# Designing a nanobody against a 2Fe-2S domain protein

The target was a 2Fe-2S iron-sulfur cluster binding domain-containing protein from Pseudomonadota.

Target sequence: MPTIKYIEANGTEHEVEVAVGENLMQAALDNMINGILGDCGGACACATCHCYVDDAWTGKIPAADDVEKDLLDMAVDPQENSRLACQIIVSEDMDGLTLRLPESQF

Starting nanobody, numbered sequentially along the chain: QVQLVESGGGLVQAGDSLRLSCAASGRTDSLDLMGWFRQAPGKERERVASILVREGGTDYADSVKGRFTISRDNAKRTLYLQMNTLKPEDTAVYYCAAVNRDLELYWGQGTQVTVSS

A model of the two together, with the target as the first chain:
């Protein structure tokens, strides 16, 4: 199982093993990682699963499609390396993938 | 499906206030995030403000902080943008947007706001 690294805005690091086929929002929630909202008022994590993909990895994972790019415009402090973690599905070549989490989702 | 209809745009002078409305209809009970965007001719669309429908958390573009206020009336299913101290650079078509729990993104048709000096 690939190991994914999450870095909270305060610098706290988490390394978690994630099964291939799982998304990175759900993996963060299952491991109680701060900075990704598991419940934006009940059940949804739209635009509230915003993360920054480490520059070493941005060219190594599938790029955001046009729908994800539009959703990222609604996120807090979007940047060139912004992604929605729910849209990143773990594959075998993602061992060591590093994400940074914003200070707030809202 | 969700339909969004903006209203309240118009021609005003610098320093004036305007309130935009966005009426949402259809399957609005699954909406989680709403916002206002604007686009001036020849410029890229930019986010103005966003609101979490259930929790009420808001975020604003730096260019409008302190002047604009986003809010929602849940009973009327209506999103508002109160725009105070308007400037000519606020001139744009303003769009309402909404995202549901399935990450489906809906847009309104837009309402023109023109601020003369």
């Amino acid at each position: 199982m690939p190991t994914i690294k999450y870095i909270e805005a305060n610098g706290t690091e988490h390394e978690v093993e994630v099964a291939v086929g799982e998304n990175l929002m759900q993996a963060a929630l299952d491991n109680m990682i701060n900075g990704i909202l598991g419940d934006c008022g009940g059940a949804c994590a739209c635009a509230t699963c915003h993360c920054y993909v480490d520059d070493a990895w941005t060219g190594k994972i599938p790029a955001a499609d046009d729908v994800e790019k539009d959703l990222l415009d609604m996120a807090v402090d979007p940047q060139e390396n912004s992604r929605l973690a729910c849209q990143i599905i773990v594959s075998e070549d993602m061992d060591g993938l590093t994400l940074r989490l914003p200070e707030s989702q809202f | 499906q969700v339909q969004l209809v903006e209203s309240g745009g118009g021609l005003v002078q610098a320093g004036d206030s305007l309130r935009l409305s966005c009426a949402a209809s259809g399957r609005t009970d699954s909406l989680d995030l709403m916002g206002w965007f604007r686009q001036a001719p020849g410029k890229e669309r930019e986010r103005v403000a966003s609101i979490l429908v259930r929790e009420g958390g808001t975020d604003y573009a730096d260019s409008v902080k302190g002047r604009f206020t986003i809010s929602r009336d849940n009973a009327k299913r209506t999103l508002y943008l109160q725009m105070n101290t308007l400037k000519p650079e606020d001139t744009a078509v303003y769009y309402c947007a909404a995202v549901n729990r399935d990450l489906e993104l809906y847009w309104g048709q837009g309402t023109q706001v023109t601020v003369s000096s």

All structures and outcomes here are computed predictions, and none has been checked by experiment.

Round 1. Gly35Val + Arg54Tyr changed nanobody residues that only grazed the target, at Met74 and Ala43 respectively. Compared with the parent (the best design so far, here the starting one), the pair was predicted to be deleterious. No reliable binding pose emerged, and such faint original contacts did not explain why.

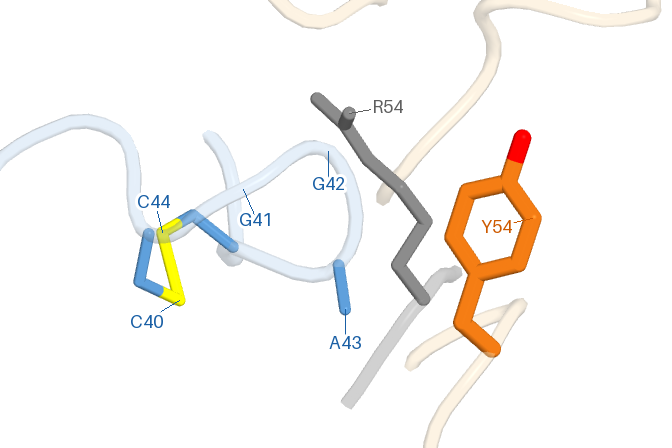
Arg54Tyr beside target residues Cys40 to Cys44, with the old side chain gray, the new one orange and the target's residues blue. These views use one predicted model apiece and draw its polar contacts as dashes; the text follows the consensus of the predictions, so the two can differ.

Round 2. In Leu33Pro + Met34Trp + Asp59Asn + Ala97Lys, Leu33 had rested on the target's Met74 and Phe106, Asp59 on its Val76 and Phe106, and the other two had brushed its Met74. The set was predicted to be strongly deleterious, leaving no dependable pose. Proline may have distorted CDR1, or lysine may have put a charge against a nonpolar surface.

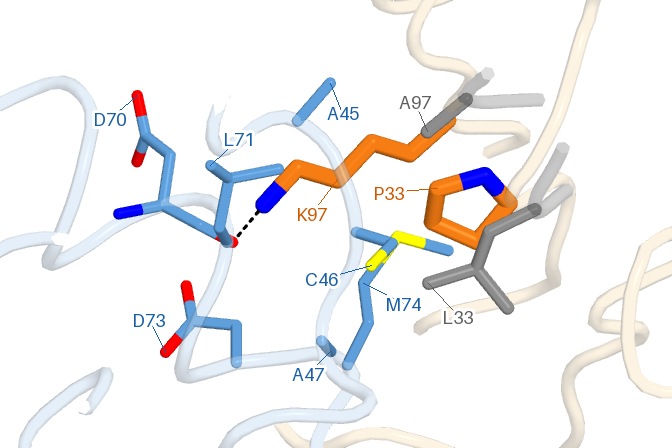
Leu33Pro and Ala97Lys near the target's Cys46, Leu71 and Met74.

Round 3. Arg54His + Glu55Arg + Thr58Pro altered CDR2 residues lightly touching the target's Ala43, Asp39 and Phe106, in that order. These swaps were predicted to be strongly deleterious. The complex could not be modelled with confidence, perhaps because proline or the charge changes disturbed the loop.

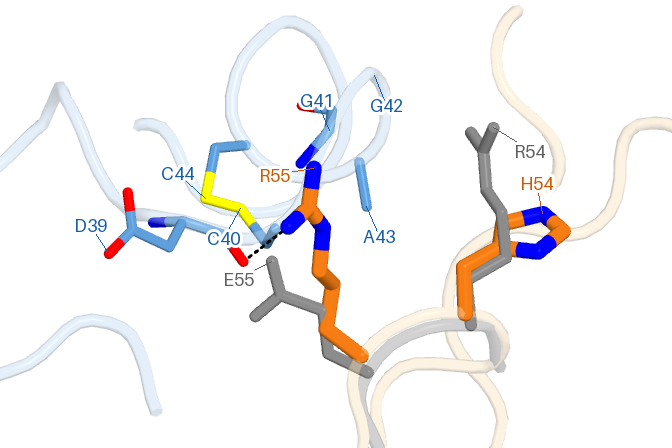
Glu55Arg and Arg54His beside target residues Asp39 to Cys44.

Round 4. Leu52Phe + Arg54His + Gly57Phe + Leu103Tyr introduced rings throughout. Leu52 had lain against the target's Phe106 and Leu103 against its Cys46 and Leu71, while Arg54 and Gly57 skimmed its Ala43 and Phe106. A strongly deleterious effect was predicted, with no trustworthy pose. Two new phenylalanines may have crowded the target's Phe106.

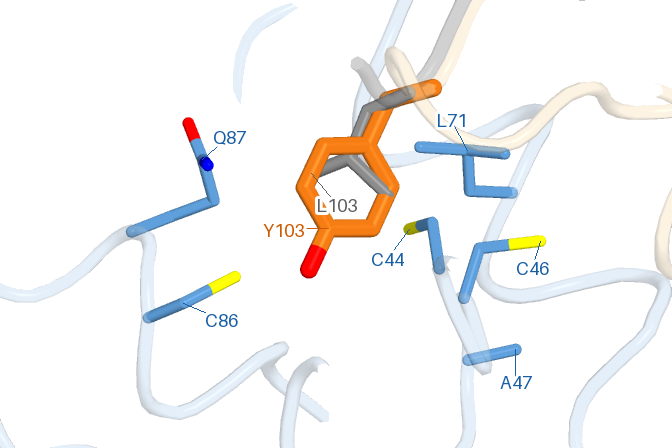
Leu103Tyr among the target's Cys44, Cys46, Leu71 and Gln87.

Round 5. Asp32Glu + Val99Leu lengthened two side chains. Asp32 had just reached the target's Cys46, and Val99 had sat against its Cys46, Leu71 and Met74. Together they were predicted to be strongly deleterious. No clear pose remained, suggesting that at least one site lacked room for an extra carbon.

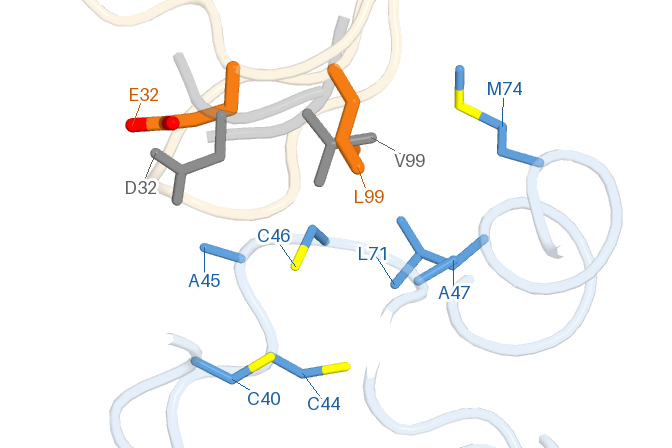
Val99Leu and Asp32Glu near the target's Cys46, Leu71 and Met74.

Round 6. Asp32Thr + Thr58Ala + Arg101Glu replaced residues in marginal contact with the target's Cys46, Phe106 and Cys44, respectively. The combination was predicted to be neutral, and the parent was retained. Thr32 grazed the target's Ala45 and Cys46, Ala58 its Phe106, and Glu101 its Ala43 and Ala45. Exchanging one light touch for another apparently mattered little.

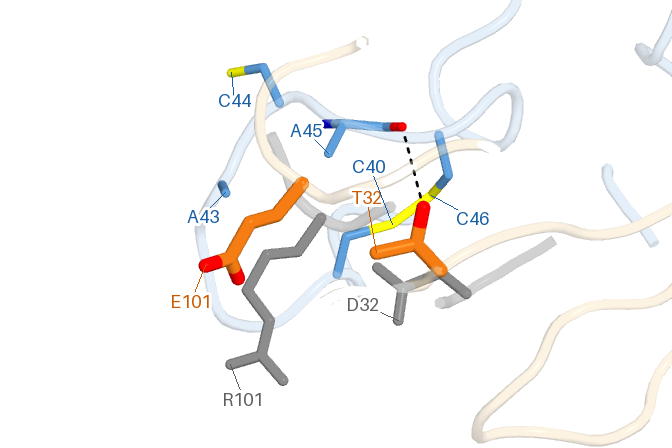
Asp32Thr and Arg101Glu beside target residues Ala43 to Cys46.

Round 7. Asp32Thr + Thr58Ala + Arg101Glu + Leu103Trp repeated those swaps and also replaced the CDR3 leucine lying on the target's Cys46 and Leu71. This set was predicted to be beneficial and became the parent. Trp103 hydrogen-bonded to the backbone of the target's Ala43 and nestled among its Cys44, Ala45, Val67, Glu68, Leu71, Leu84, Cys86 and Gln87. Thr32 now hydrogen-bonded to the target's Ala45 backbone. Since only Leu103Trp distinguished this round from round 6, the gain traced to tryptophan in this background. Its broad indole ring, which carries a hydrogen-bond donor, probably filled a pocket that leucine had only partly occupied.

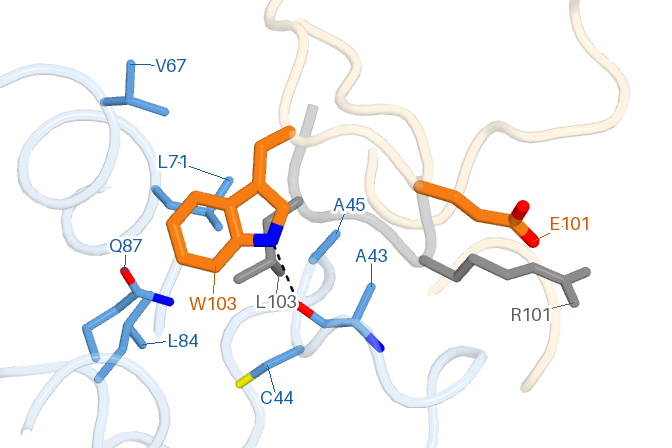
Leu103Trp and Arg101Glu with the target's Ala43, Ala45, Val67, Leu71, Leu84 and Gln87.

Round 8. Leu33Ile + Arg54Glu + Trp103Asn changed that pocket residue, along with Leu33, then against the target's Cys46, Met74 and Phe106, and Arg54, which skimmed its Cys40 and Gly41. The trio was predicted to be deleterious and gave no reliable pose. Small, polar asparagine probably could not replace the indole's surface, although the other swaps may have contributed.

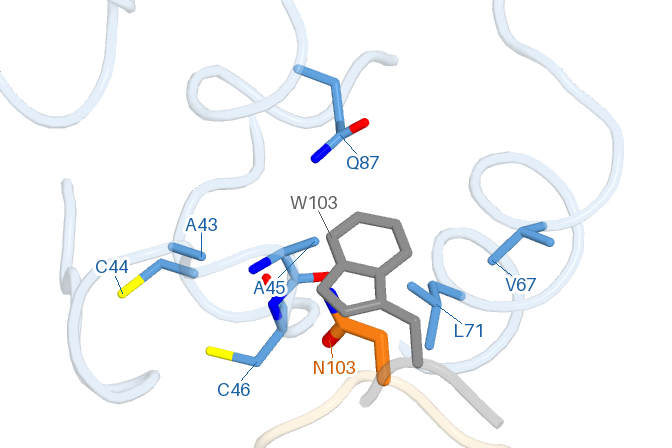
Trp103Asn among the target's Ala43, Cys44, Val67, Leu71 and Gln87.

Round 9. Leu33Met + Ala97Tyr + Leu105Tyr again replaced Leu33, together with Ala97, at the edge of the target's Met74, and Leu105, against its Asp70. The outcome was predicted to be strongly deleterious. No convincing pose was found, possibly because tyrosine was too bulky for the space beside the target's Met74.

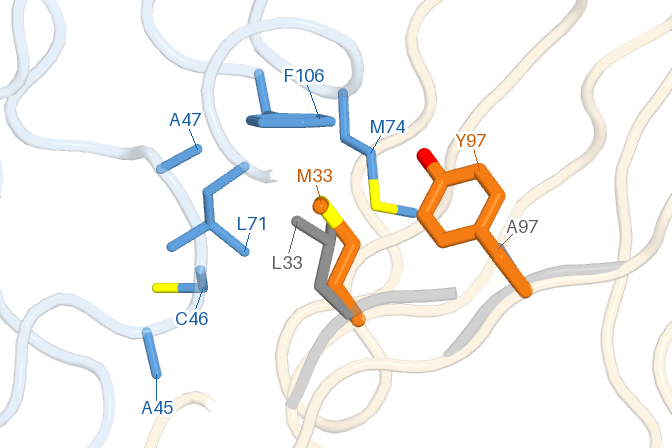
Leu33Met and Ala97Tyr near the target's Cys46, Met74 and Phe106, with the variant superimposed on the parent's pose.

Round 10. In Gly57Ser + Leu105Phe, the glycine had hardly met the target's Phe106, and the leucine had leaned on its Asp70. The pair was predicted to be beneficial and was carried forward. Ser57 pressed against the target's Phe106, and Phe105 covered both Asp70 and Leu71 on a target helix, although the nanobody's Phe37 lost its packing with the target's Asp73. Both swaps plausibly filled gaps, so neither could take sole credit.

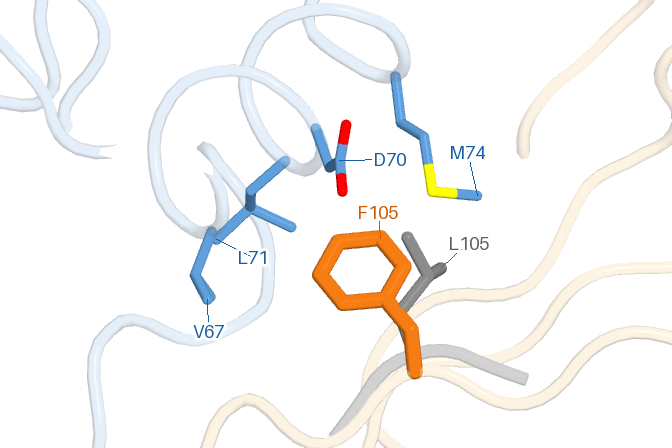
Leu105Phe beside the target's Val67, Asp70, Leu71 and Met74.

Round 11. Ser30Ile + Ser57Ala + Ala97Val changed Ser57, against the target's Phe106, and two residues without lasting target contact. Predicted to be beneficial, this variant became the parent. Ala57 stayed on the target's Phe106, Val97 reached its Met74, and Ile30 made no stable contact. The nanobody's Arg47 lost its hydrogen bond to the target's Asp73 backbone. Compact nonpolar side chains likely suited these greasy surfaces, with valine fitting where lysine and tyrosine may not have.

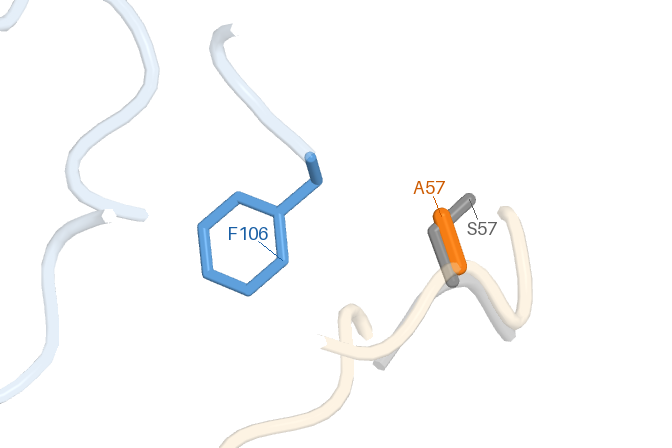
Ser57Ala next to the target's Phe106.

Round 12. Arg54Glu + Glu101Arg + Trp103Leu + Phe105Leu combined one CDR2 swap with three reversions. Arg54 had grazed the target's Gly41 and Glu101 its Ala43 and Ala45, while Trp103 filled the pocket and Phe105 covered the target's Asp70 and Leu71. The set was predicted to be strongly deleterious. Leu103 reached only the target's Ala45 and Leu71, and the hydrogen bonds from nanobody positions 103 and 32 disappeared. Glu54 had no lasting contact, while Arg101 and Leu105 kept their predecessors' partners. As round 7 suggested, losing tryptophan was probably the main cost.

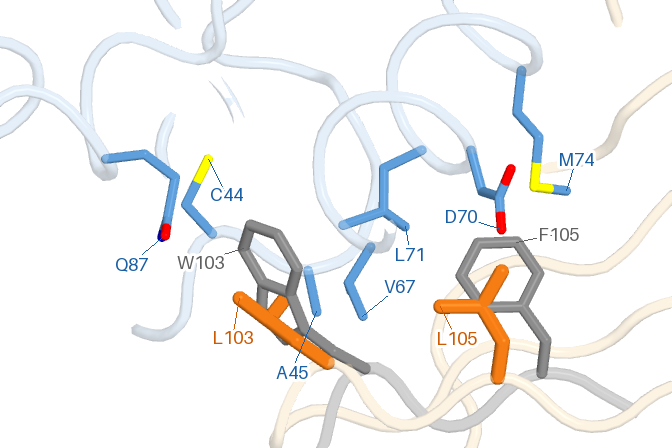
Trp103Leu and Phe105Leu with the target's Ala45, Val67, Asp70 and Leu71.

Round 13. Ser50Gly + Phe105Tyr replaced a serine that hydrogen-bonded to the target's Met74 backbone and lay on its Phe106, and the phenylalanine over its Asp70 and Leu71. The pair was predicted to be strongly deleterious, with no dependable pose. Glycine removed the serine hydroxyl, and tyrosine's added hydroxyl may have fitted poorly, as it perhaps had in round 9.

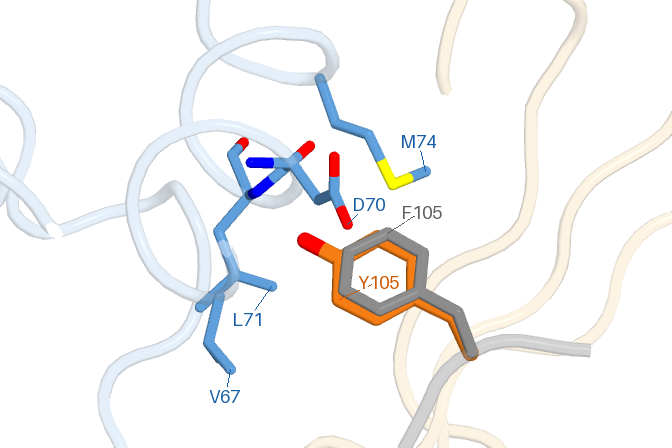
Phe105Tyr beside the target's Val67, Asp70, Leu71 and Met74.

Round 14. In Thr32Glu + Gly35Lys + Leu52Asn + Phe105Met, Thr32 had bonded to the target's Ala45 backbone and Gly35 had brushed its Met74. Leu52 had contacted its Cys46, Thr48 and Phe106, and Phe105 its Asp70 and Leu71. A strongly deleterious result was predicted, and the pose became uncertain. Charged and polar groups probably suited this largely nonpolar surface poorly.

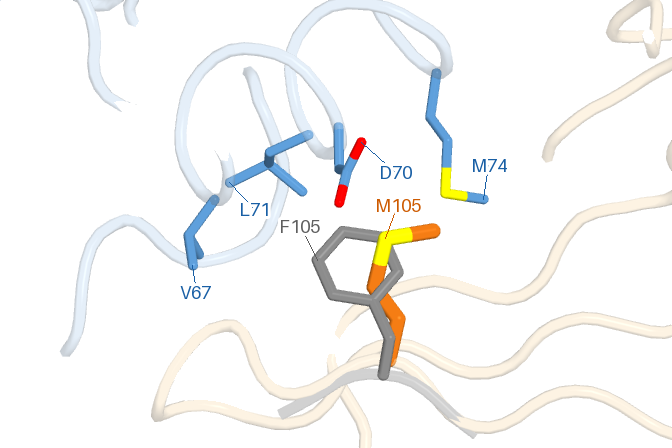
Phe105Met near the target's Asp70, Leu71 and Met74, with the variant overlaid on the parent's pose.

Round 15. Glu55Leu + Ala57Ile + Ala58Leu changed CDR2, where Glu55 lay against the target's Cys40, Ala57 rested on its Phe106, and Ala58 grazed that same ring. The swaps were predicted to be strongly deleterious and produced no credible pose. Isoleucine at position 57 may have been too large, like phenylalanine earlier, so hydrophobicity alone seemed insufficient.

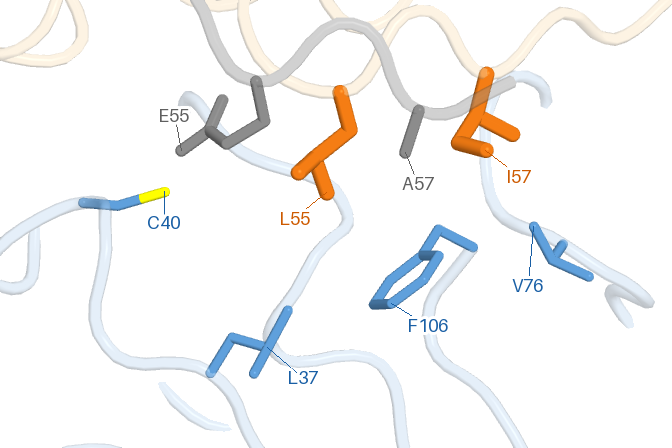
Glu55Leu and Ala57Ile near the target's Leu37, Cys40, Val76 and Phe106.

Round 16. In Thr32Val + Leu33Ile + Asp102Asn + Phe105Leu, Thr32 had bonded to the target's Ala45 backbone, Leu33 had met its Cys46 and Met74, and Phe105 its Asp70 and Leu71. Asp102 had no stable partner. The set was predicted to be strongly deleterious. Val32 lay on the target's Ala45 and Cys46 without the hydrogen bond, Leu105 touched only its Asp70, and Asn102 remained unengaged. Ile33 additionally reached the target's Phe106, and the nanobody's Arg45 gained a salt bridge to the target's Asp73. The lost hydroxyl and ring may have outweighed these gains.

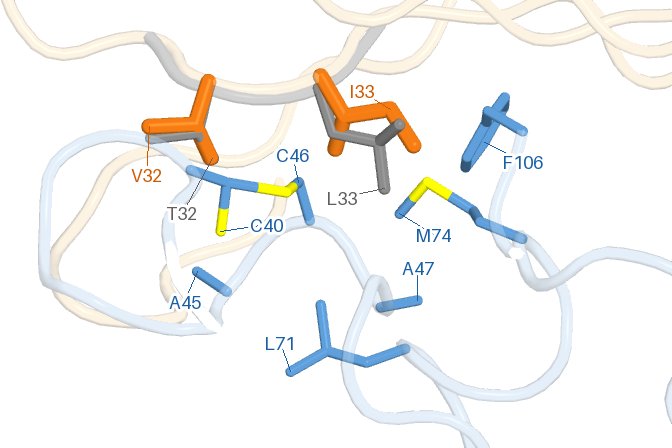
Leu33Ile and Thr32Val with the target's Ala45, Cys46, Met74 and Phe106.

The best design came from round 11 and carried Ser30Ile + Asp32Thr + Gly57Ala + Thr58Ala + Ala97Val + Arg101Glu + Leu103Trp + Leu105Phe. Together these were predicted to be strongly beneficial relative to the start, with moderate confidence in the modelled interface.

Final nanobody: QVQLVESGGGLVQAGDSLRLSCAASGRTDILTLMGWFRQAPGKERERVASILVREGAADYADSVKGRFTISRDNAKRTLYLQMNTLKPEDTAVYYCVAVNEDWEFYWGQGTQVTVSS

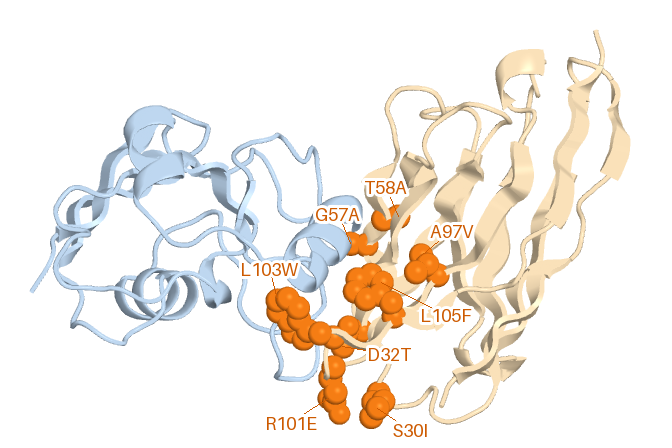
The whole final complex, with the target pale blue, the nanobody pale orange and side chains that differ from the start shown as orange spheres.

Above all, the predictions favored tryptophan at nanobody position 103, filling the pocket between the target's Ala43 to Ala45 loop and its Val67, Leu71, Leu84 and Gln87. They also favored Phe105 over the target's Asp70 and Leu71, and small hydroxyl side chains, Thr32 and Ser50, for the backbone of the target's Ala45 and Met74. Close-fitting nonpolar residues carried much of the rest: the nanobody's Leu33, Phe37 and Val97 on the target's Met74, Val99 on its Leu71, and Leu52 and Ala57 on its Phe106.

The predictions disfavored designs with smaller residues at nanobody position 103, tyrosine at 105, glutamate at 32, large side chains at 57 or 97, proline in CDR1 or CDR2, or replacements for Gly35 or Arg54. These swaps always came with others, so each warning remains tentative.